The target is a conserved domain protein from Ruminococcus.

Target sequence, possibly a single domain: MLVSTENGTVLIDSFADIEAVIRRSAADGTAEIWLSGDAHYPAIAILLNGDHACVDFFGTDNGNIKMTPGNYPHEIMFRAGGEEWLAPANAVISLDEAVLCAEEFCHSLNLPACVTWQDGV

Starting minibinder: MSEKERLMKKFEAAVKELDEMLANADKEKDKDAFFNKLNRTFRRLIKLFLKAKRVDPDPAFVSYLKEQLLSTYGNILKVFEKMQ

Computed backbone of the complex, before any changes:
Amino acid sequence: MLVSTENGTVLIDSFADIEAVIRRSAADGTAEIWLSGDAHYPAIAILLNGDHACVDFFGTDNGNIKMTPGNYPHEIMFRAGGEEWLAPANAVISLDEAVLCAEEFCHSLNLPACVTWQDGV
Amino acid sequence: MSEKERLMKKFEAAVKELDEMLANADKEKDKDAFFNKLNRTFRRLIKLFLKAKRVDPDPAFVSYLKEQLLSTYGNILKVFEKMQ
């Protein structure tokens, strides 16, 4: 998998190592991680802040942009491309759920089934 | 300046930045760095759209922004396909 952080892009073949990057990044504060295969799309982008996340999925068809749903009771601040975004409660999932999304995506290169997705736009 | 006007200025600036990056894609020597920056700028555009929609959910306004965003996404997909 190509794993992109704010510091660059690396190829990581072990999901255990990808999970470690995700969890370490979340512990450092706000972060944005992109995962893709060699074709760069489909892709997921993971917004992180501590134990909270928001995941976007980008398909290969125009308009196939999805976002994780949630029912977290509070809004959570994320940074997306350097833009502060106060995510609504219905877009926030747990870090553990985001890791599950990443694992399914790494195996399937398709929309993860572990959550019910909403339109990202 | 209103919050809507501020968000629109940022949204339009992000579209312009993406268009310029895409127009210069053939000149990029570090493709991984280019794609990383392009994806993050596009992700910023998406969240600016969501912020603007929250401030003004008028269907005509939202449709106008969404058309611009999806047009940019289509161009991103074409550039990534060509640079494979």

All structures and effects on binding described here are computed rather than measured.

The first step puts arginine in place of Lys10, which sits in the binder's first helix and forms a salt bridge with target Glu83. The swap is predicted to leave an equally good binder, so the starting design remains the current lead. Arginine makes the same bridge, which suggests that either positive side chain can serve this carboxylate.

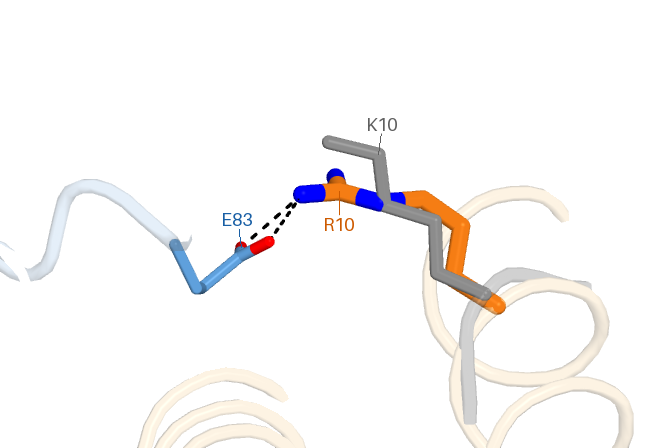
Arginine in place of Lys10 near target Glu83, with the old side chain gray, the new one orange and the target's residues blue. Throughout, dashed lines are the polar contacts of just the one model drawn; only those that persist from model to model count as bonds in the text.

Next comes proline in place of Ile76, a third-helix residue resting against target Tyr41. The computed reading is a probable loss in affinity, and isoleucine stays. Proline keeps no consistent contact with the target, binder Gln84 lets go of target Ala39, and binder Arg43 loses packing against target Glu32. Lacking a backbone amide hydrogen, proline likely distorts the helix and displaces its end.

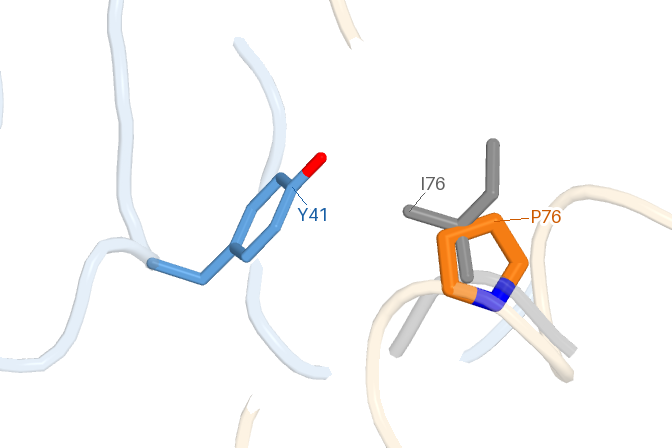
Proline in place of Ile76, with target Tyr41.

In the second helix, valine is tried in place of Leu50, which lies against target Trp85. This amounts to a large downgrade in predicted binding and is set aside. Valine only grazes target Trp85 and Gly120, while target Glu83 loses its packing with binder Leu48 and its salt bridge with binder Lys51. The shorter side chain probably falls short of the indole ring, and its branching near the backbone is less suited to a helix.

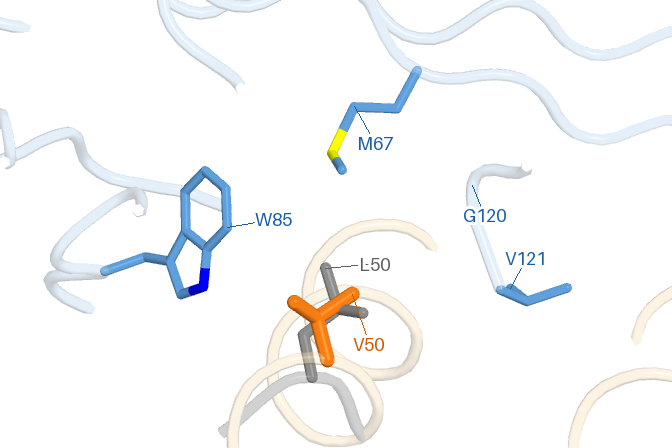
Valine in place of Leu50, with target Met67, Trp85, Gly120 and Val121.

The following step places isoleucine at Leu69, where the third helix meets target Val121. Predicted affinity improves over the current lead, and the substitution is carried forward. Isoleucine touches the same valine, so the local contact does not explain the gain. Farther off, binder Asp32 gains a hydrogen bond to target His40, and binder Phe35 and Asn39 settle against target Tyr41, although binder Arg43 and Tyr73 shed some packing. The altered branching may shift how the helices sit.

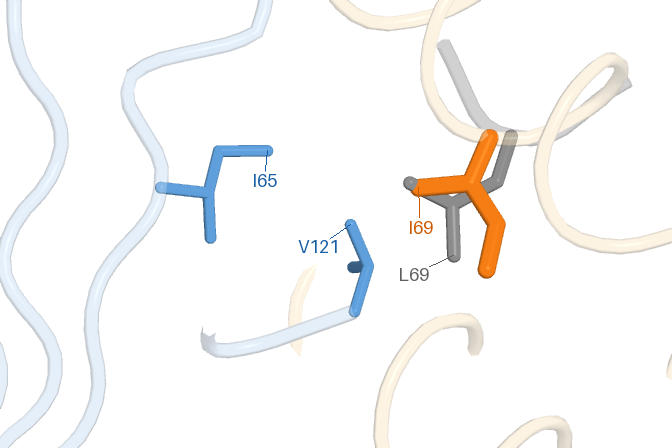
Isoleucine in place of Leu69, with target Ile65 and Val121.

Farther along that helix, tryptophan goes in place of Phe80, which touches the target loop at Ala39, His40 and Tyr41. Modelled binding moves upward, and this variant becomes the current lead. Tryptophan keeps contact with target Tyr41, reaches target Thr60 and hydrogen-bonds to the backbone of target Ala39; binder Asp32 also picks up target Leu2. The indole plausibly suits these loops because it combines a broad ring with an NH donor that phenylalanine lacks.

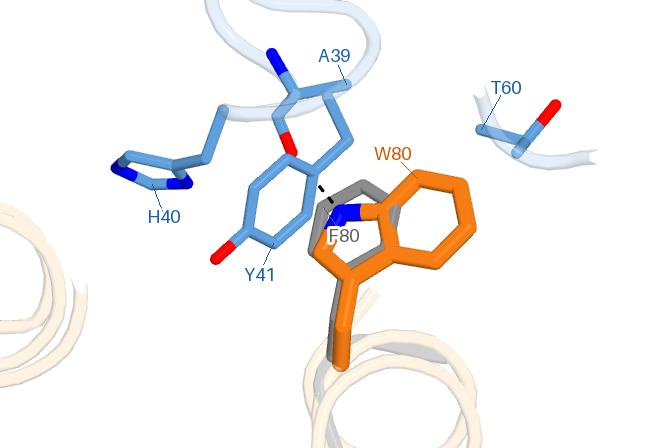
Tryptophan in place of Phe80, with target Ala39, His40, Tyr41 and Thr60.

Phenylalanine in place of Asn39 alters a second-helix residue that lies against target Trp34 and Tyr41 and hydrogen-bonds to the latter. The exchange is expected to leave a far weaker binder and is not kept. Phenylalanine touches both rings but cannot make the hydrogen bond. Binder Phe35 loses target Tyr41, and binder Asp32 and Asn36 also lose packing, though Arg40 and Arg43 on the same helix gain some. Despite its aromatic surroundings, this position appears to need a small polar group.

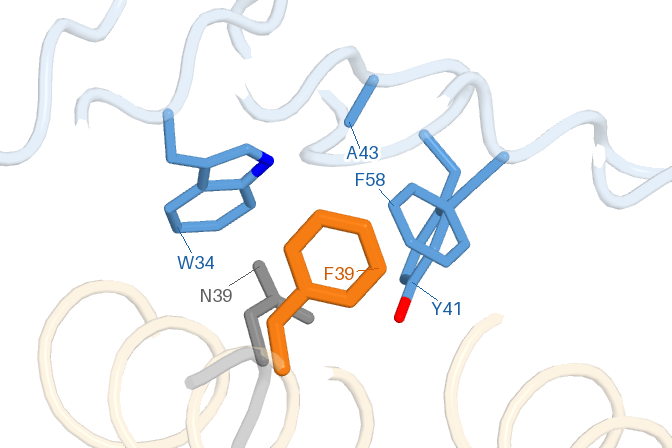
Phenylalanine in place of Asn39, with target Trp34, Tyr41, Ala43 and Phe58.

One position along, histidine stands in place of Arg40. The arginine hydrogen-bonds to the target backbone at Ser4, Thr5 and Glu32, pairs with the charge of Glu32, and leans on target neighbours including Trp34. The prediction reads as a likely loss in affinity, so the current lead holds. Histidine merely rests against target Glu32 and Gly81, and binder Arg43 loses a hydrogen bond to the backbone of target Cys54. The cost could come from an awkward fit of the ring, and need not reflect the missing polar bonds alone.

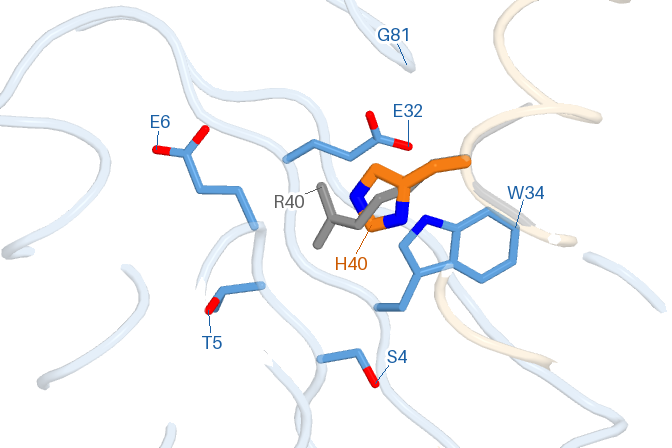
Histidine in place of Arg40, with target Ser4, Thr5, Glu6, Glu32, Trp34 and Gly81.

Isoleucine in place of Arg43 changes the middle of the second helix. Arginine here forms salt bridges with target Glu32 and Asp56, bonds to the target backbone at Ala45 and Cys54, and lies among target Trp34, Leu47 and Ala80. The substitution counts as an upgrade to predicted binding and joins the current lead. Isoleucine gives up the polar bonds and nestles against target Trp34, Leu47, Asp56, Phe58 and Ala80, while binder Tyr73 gains target Gly63. In this largely hydrophobic patch, the salt bridges may not have repaid the cost of stripping water from arginine's charge.

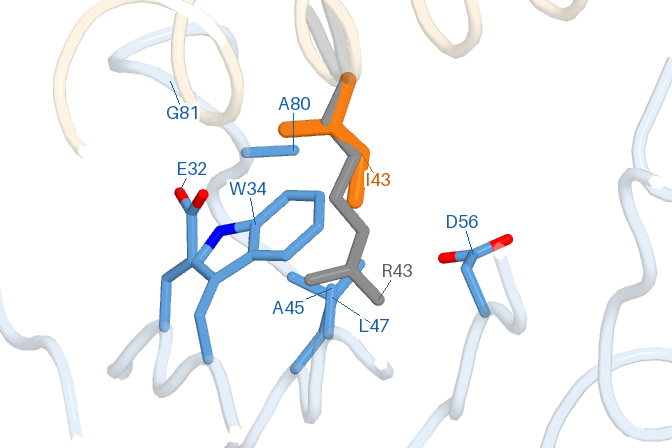
Isoleucine in place of Arg43, with target residues including Glu32, Trp34, Leu47, Asp56 and Ala80.

Back in the third helix, lysine goes in place of Leu77, which contacts target Tyr41 and Thr60. Computed affinity shows no real departure from the current lead, which keeps leucine. Lysine leaves the tyrosine, stays against target Thr60, and hydrogen-bonds to its backbone and to target Asn62. The new polar bonds seem roughly to offset the lost packing.

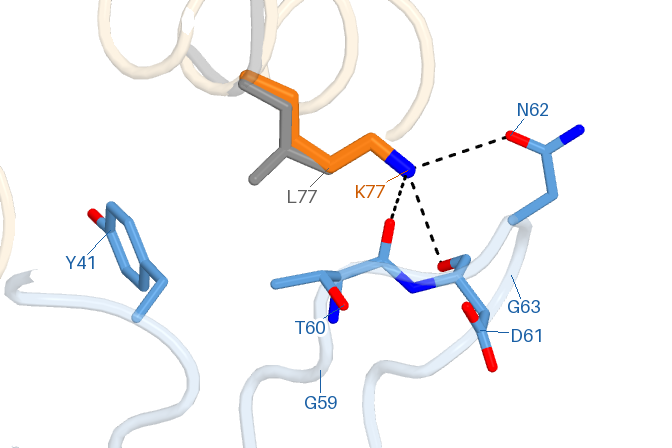
Lysine in place of Leu77, with target Tyr41 and the stretch from Gly59 to Gly63.

Lysine in place of Arg54 changes the second-helix partner in a salt bridge with target Glu75. Modelled binding moves neither up nor down appreciably, and arginine is retained. The bridge survives with lysine, so the particular shape of the charged group probably matters little.

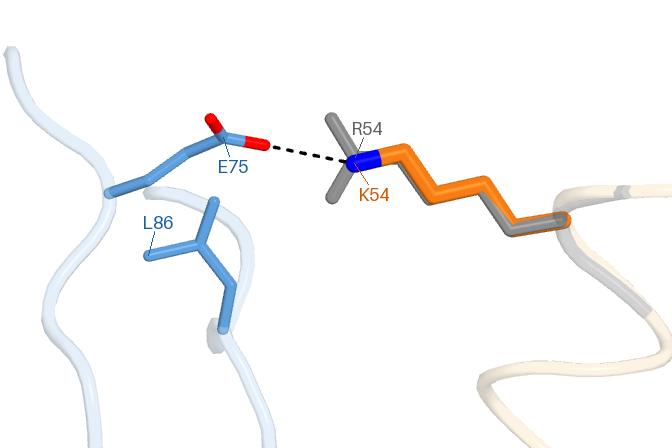
Lysine in place of Arg54, with target Glu75 and Leu86.

A turn away, histidine is tried in place of Lys51, which bridges to target Glu83, bonds to the backbone of target Glu84 and lies along target Trp85. The result is predicted to bind about equally well, and the current lead stands. Histidine holds no lasting target contact; binder Leu50 gains target Met67, and binder Ile43 loses target Phe58. The lysine's bonds apparently add little, perhaps because water competes for them.

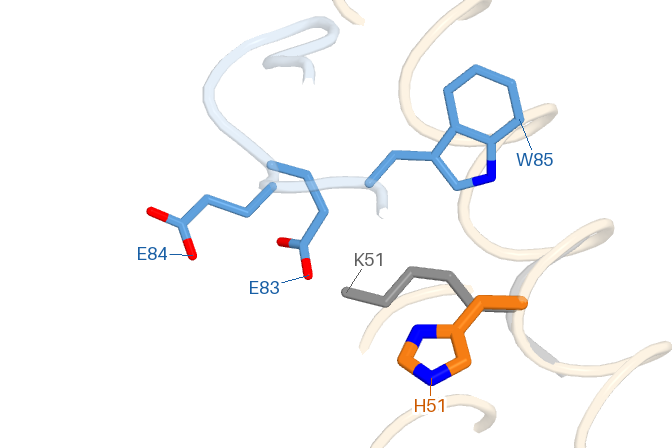
Histidine in place of Lys51, with target Glu83, Glu84 and Trp85.

Tryptophan in place of Tyr73 enlarges a third-helix residue that touches target Phe58, Gly63 and Ile65 and bonds to the backbone of target Gly59. The computed reading is probably no real difference, so tyrosine stays. Tryptophan loses the hydrogen bond and the glycine contact, keeps target Phe58 and Ile65, and reaches target Tyr41 as binder Leu77 leaves it. Either ring seems able to cover this hydrophobic surface.

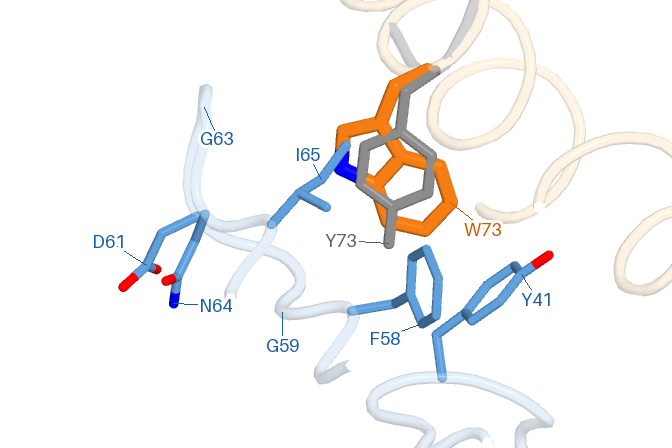
Tryptophan in place of Tyr73, with target residues including Tyr41, Phe58, Gly59 and Ile65.

Another step puts histidine in place of Leu50, the binder's neighbour to target Trp85. This is a neutral substitution for predicted binding and is not adopted. Histidine stays against the indole and adds a hydrogen bond to the backbone of target Gly120, while binder Ile43 loses target Phe58. Taken with the valine result on an earlier lead, this suggests that reaching Trp85 matters more than being strictly hydrophobic.

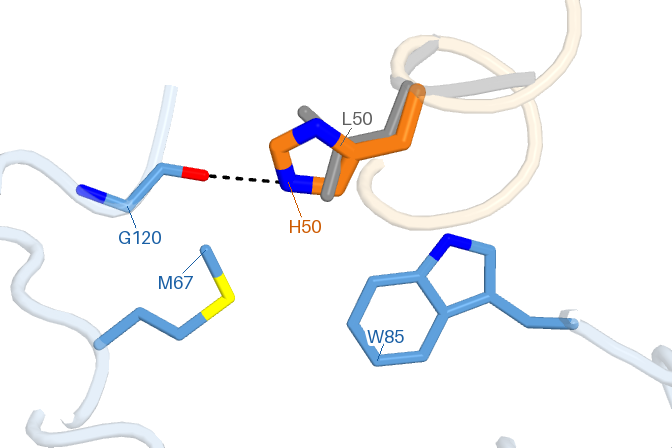
Histidine in place of Leu50, with target Met67, Trp85 and Gly120.

Early in the second helix, tyrosine goes in place of Lys31, which only brushes target His40. Predicted affinity is about level with the current lead, which is unchanged. Tyrosine makes the same glancing contact, so the position is probably too peripheral for either side chain to contribute much.

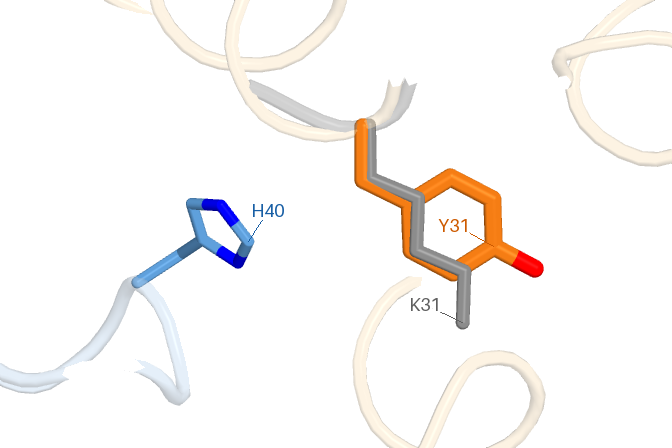
Tyrosine in place of Lys31, with target His40.

Alanine in place of Arg40 revisits the binder residue that pairs with target Glu32 and bonds to the target backbone there and at Ser4 and Thr5. The swap is expected to leave about as good a binder, and arginine remains. Alanine scarcely reaches target Glu32 and Gly81, and binder Asn36 loses target Ser4. The arginine's network thus looks dispensable, which points to poor fit as the trouble with histidine. That inference is tentative, since histidine was tried before the binder acquired Ile43.

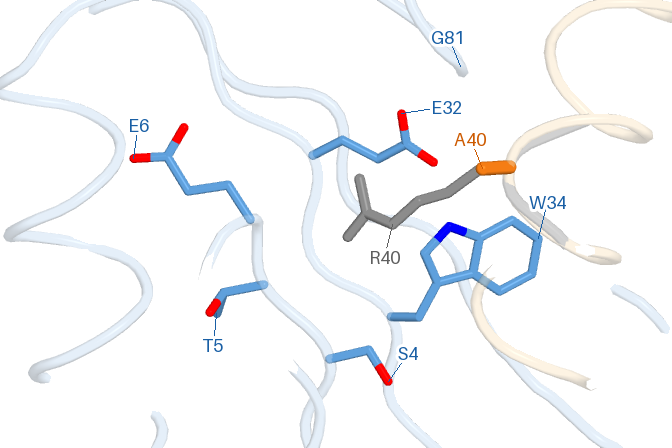
Alanine in place of Arg40, with target Ser4, Thr5, Glu6, Glu32, Trp34 and Gly81.

Alanine is also tried in place of Leu48, a second-helix residue lying against target Glu83. Modelled binding moves in neither direction to any real extent, and leucine is kept. Alanine has no persistent contact, and the binder also loses the packing of Ile43 with target Phe58, the hydrogen bond from Arg44 to target Gly81, and the bridge from Lys51 to target Glu83. Contacts around this glutamate again appear to carry little weight.

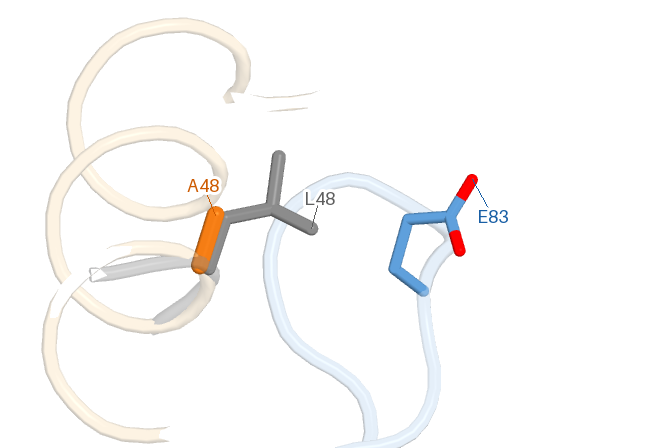
Alanine in place of Leu48, with target Glu83.

The best design overall carries isoleucine in place of Arg43, isoleucine in place of Leu69 and tryptophan in place of Phe80. It is predicted to bind far better than the start, and its interface is modelled with confidence.

Its sequence: MSEKERLMKKFEAAVKELDEMLANADKEKDKDAFFNKLNRTFIRLIKLFLKAKRVDPDPAFVSYLKEQILSTYGNILKVWEKMQ

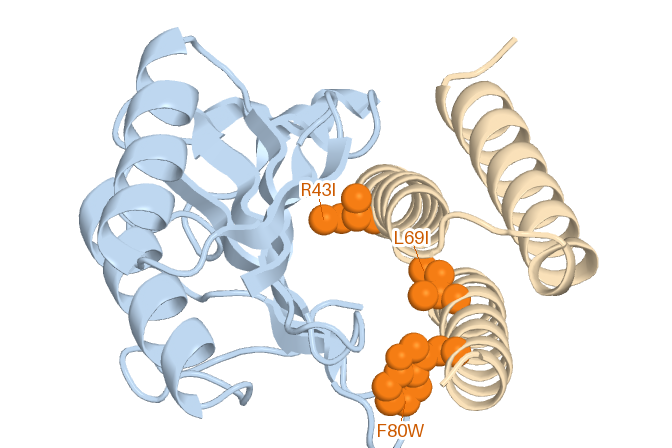
The whole final complex, with the target pale blue, the binder pale orange and the side chains that differ from the start as orange spheres.

The predictions favor a binder whose second and third helices cover the target's aromatic and aliphatic surface. Binder position 43 does better with a compact hydrophobic side chain than with arginine against target Trp34, Leu47 and Phe58. Position 80 favors tryptophan, which both lies against target Tyr41 and bonds to the backbone of target Ala39, and position 69 favors isoleucine beside target Val121. Binder position 39 appears to need a small hydrogen-bonding partner for target Tyr41, position 50 needs enough reach to meet target Trp85, as leucine or histidine provides, and position 73 accepts tyrosine or tryptophan.

The predictions allow more latitude at binder positions 10, 31, 48, 51, 54 and 77, at least for the single substitutions tried, and position 40 tolerates alanine. They disfavor phenylalanine at 39, histidine at 40, valine at 50 and proline within the helix at 76. On this surface, computed binding seems to follow the fit of a side chain more closely than its salt bridges.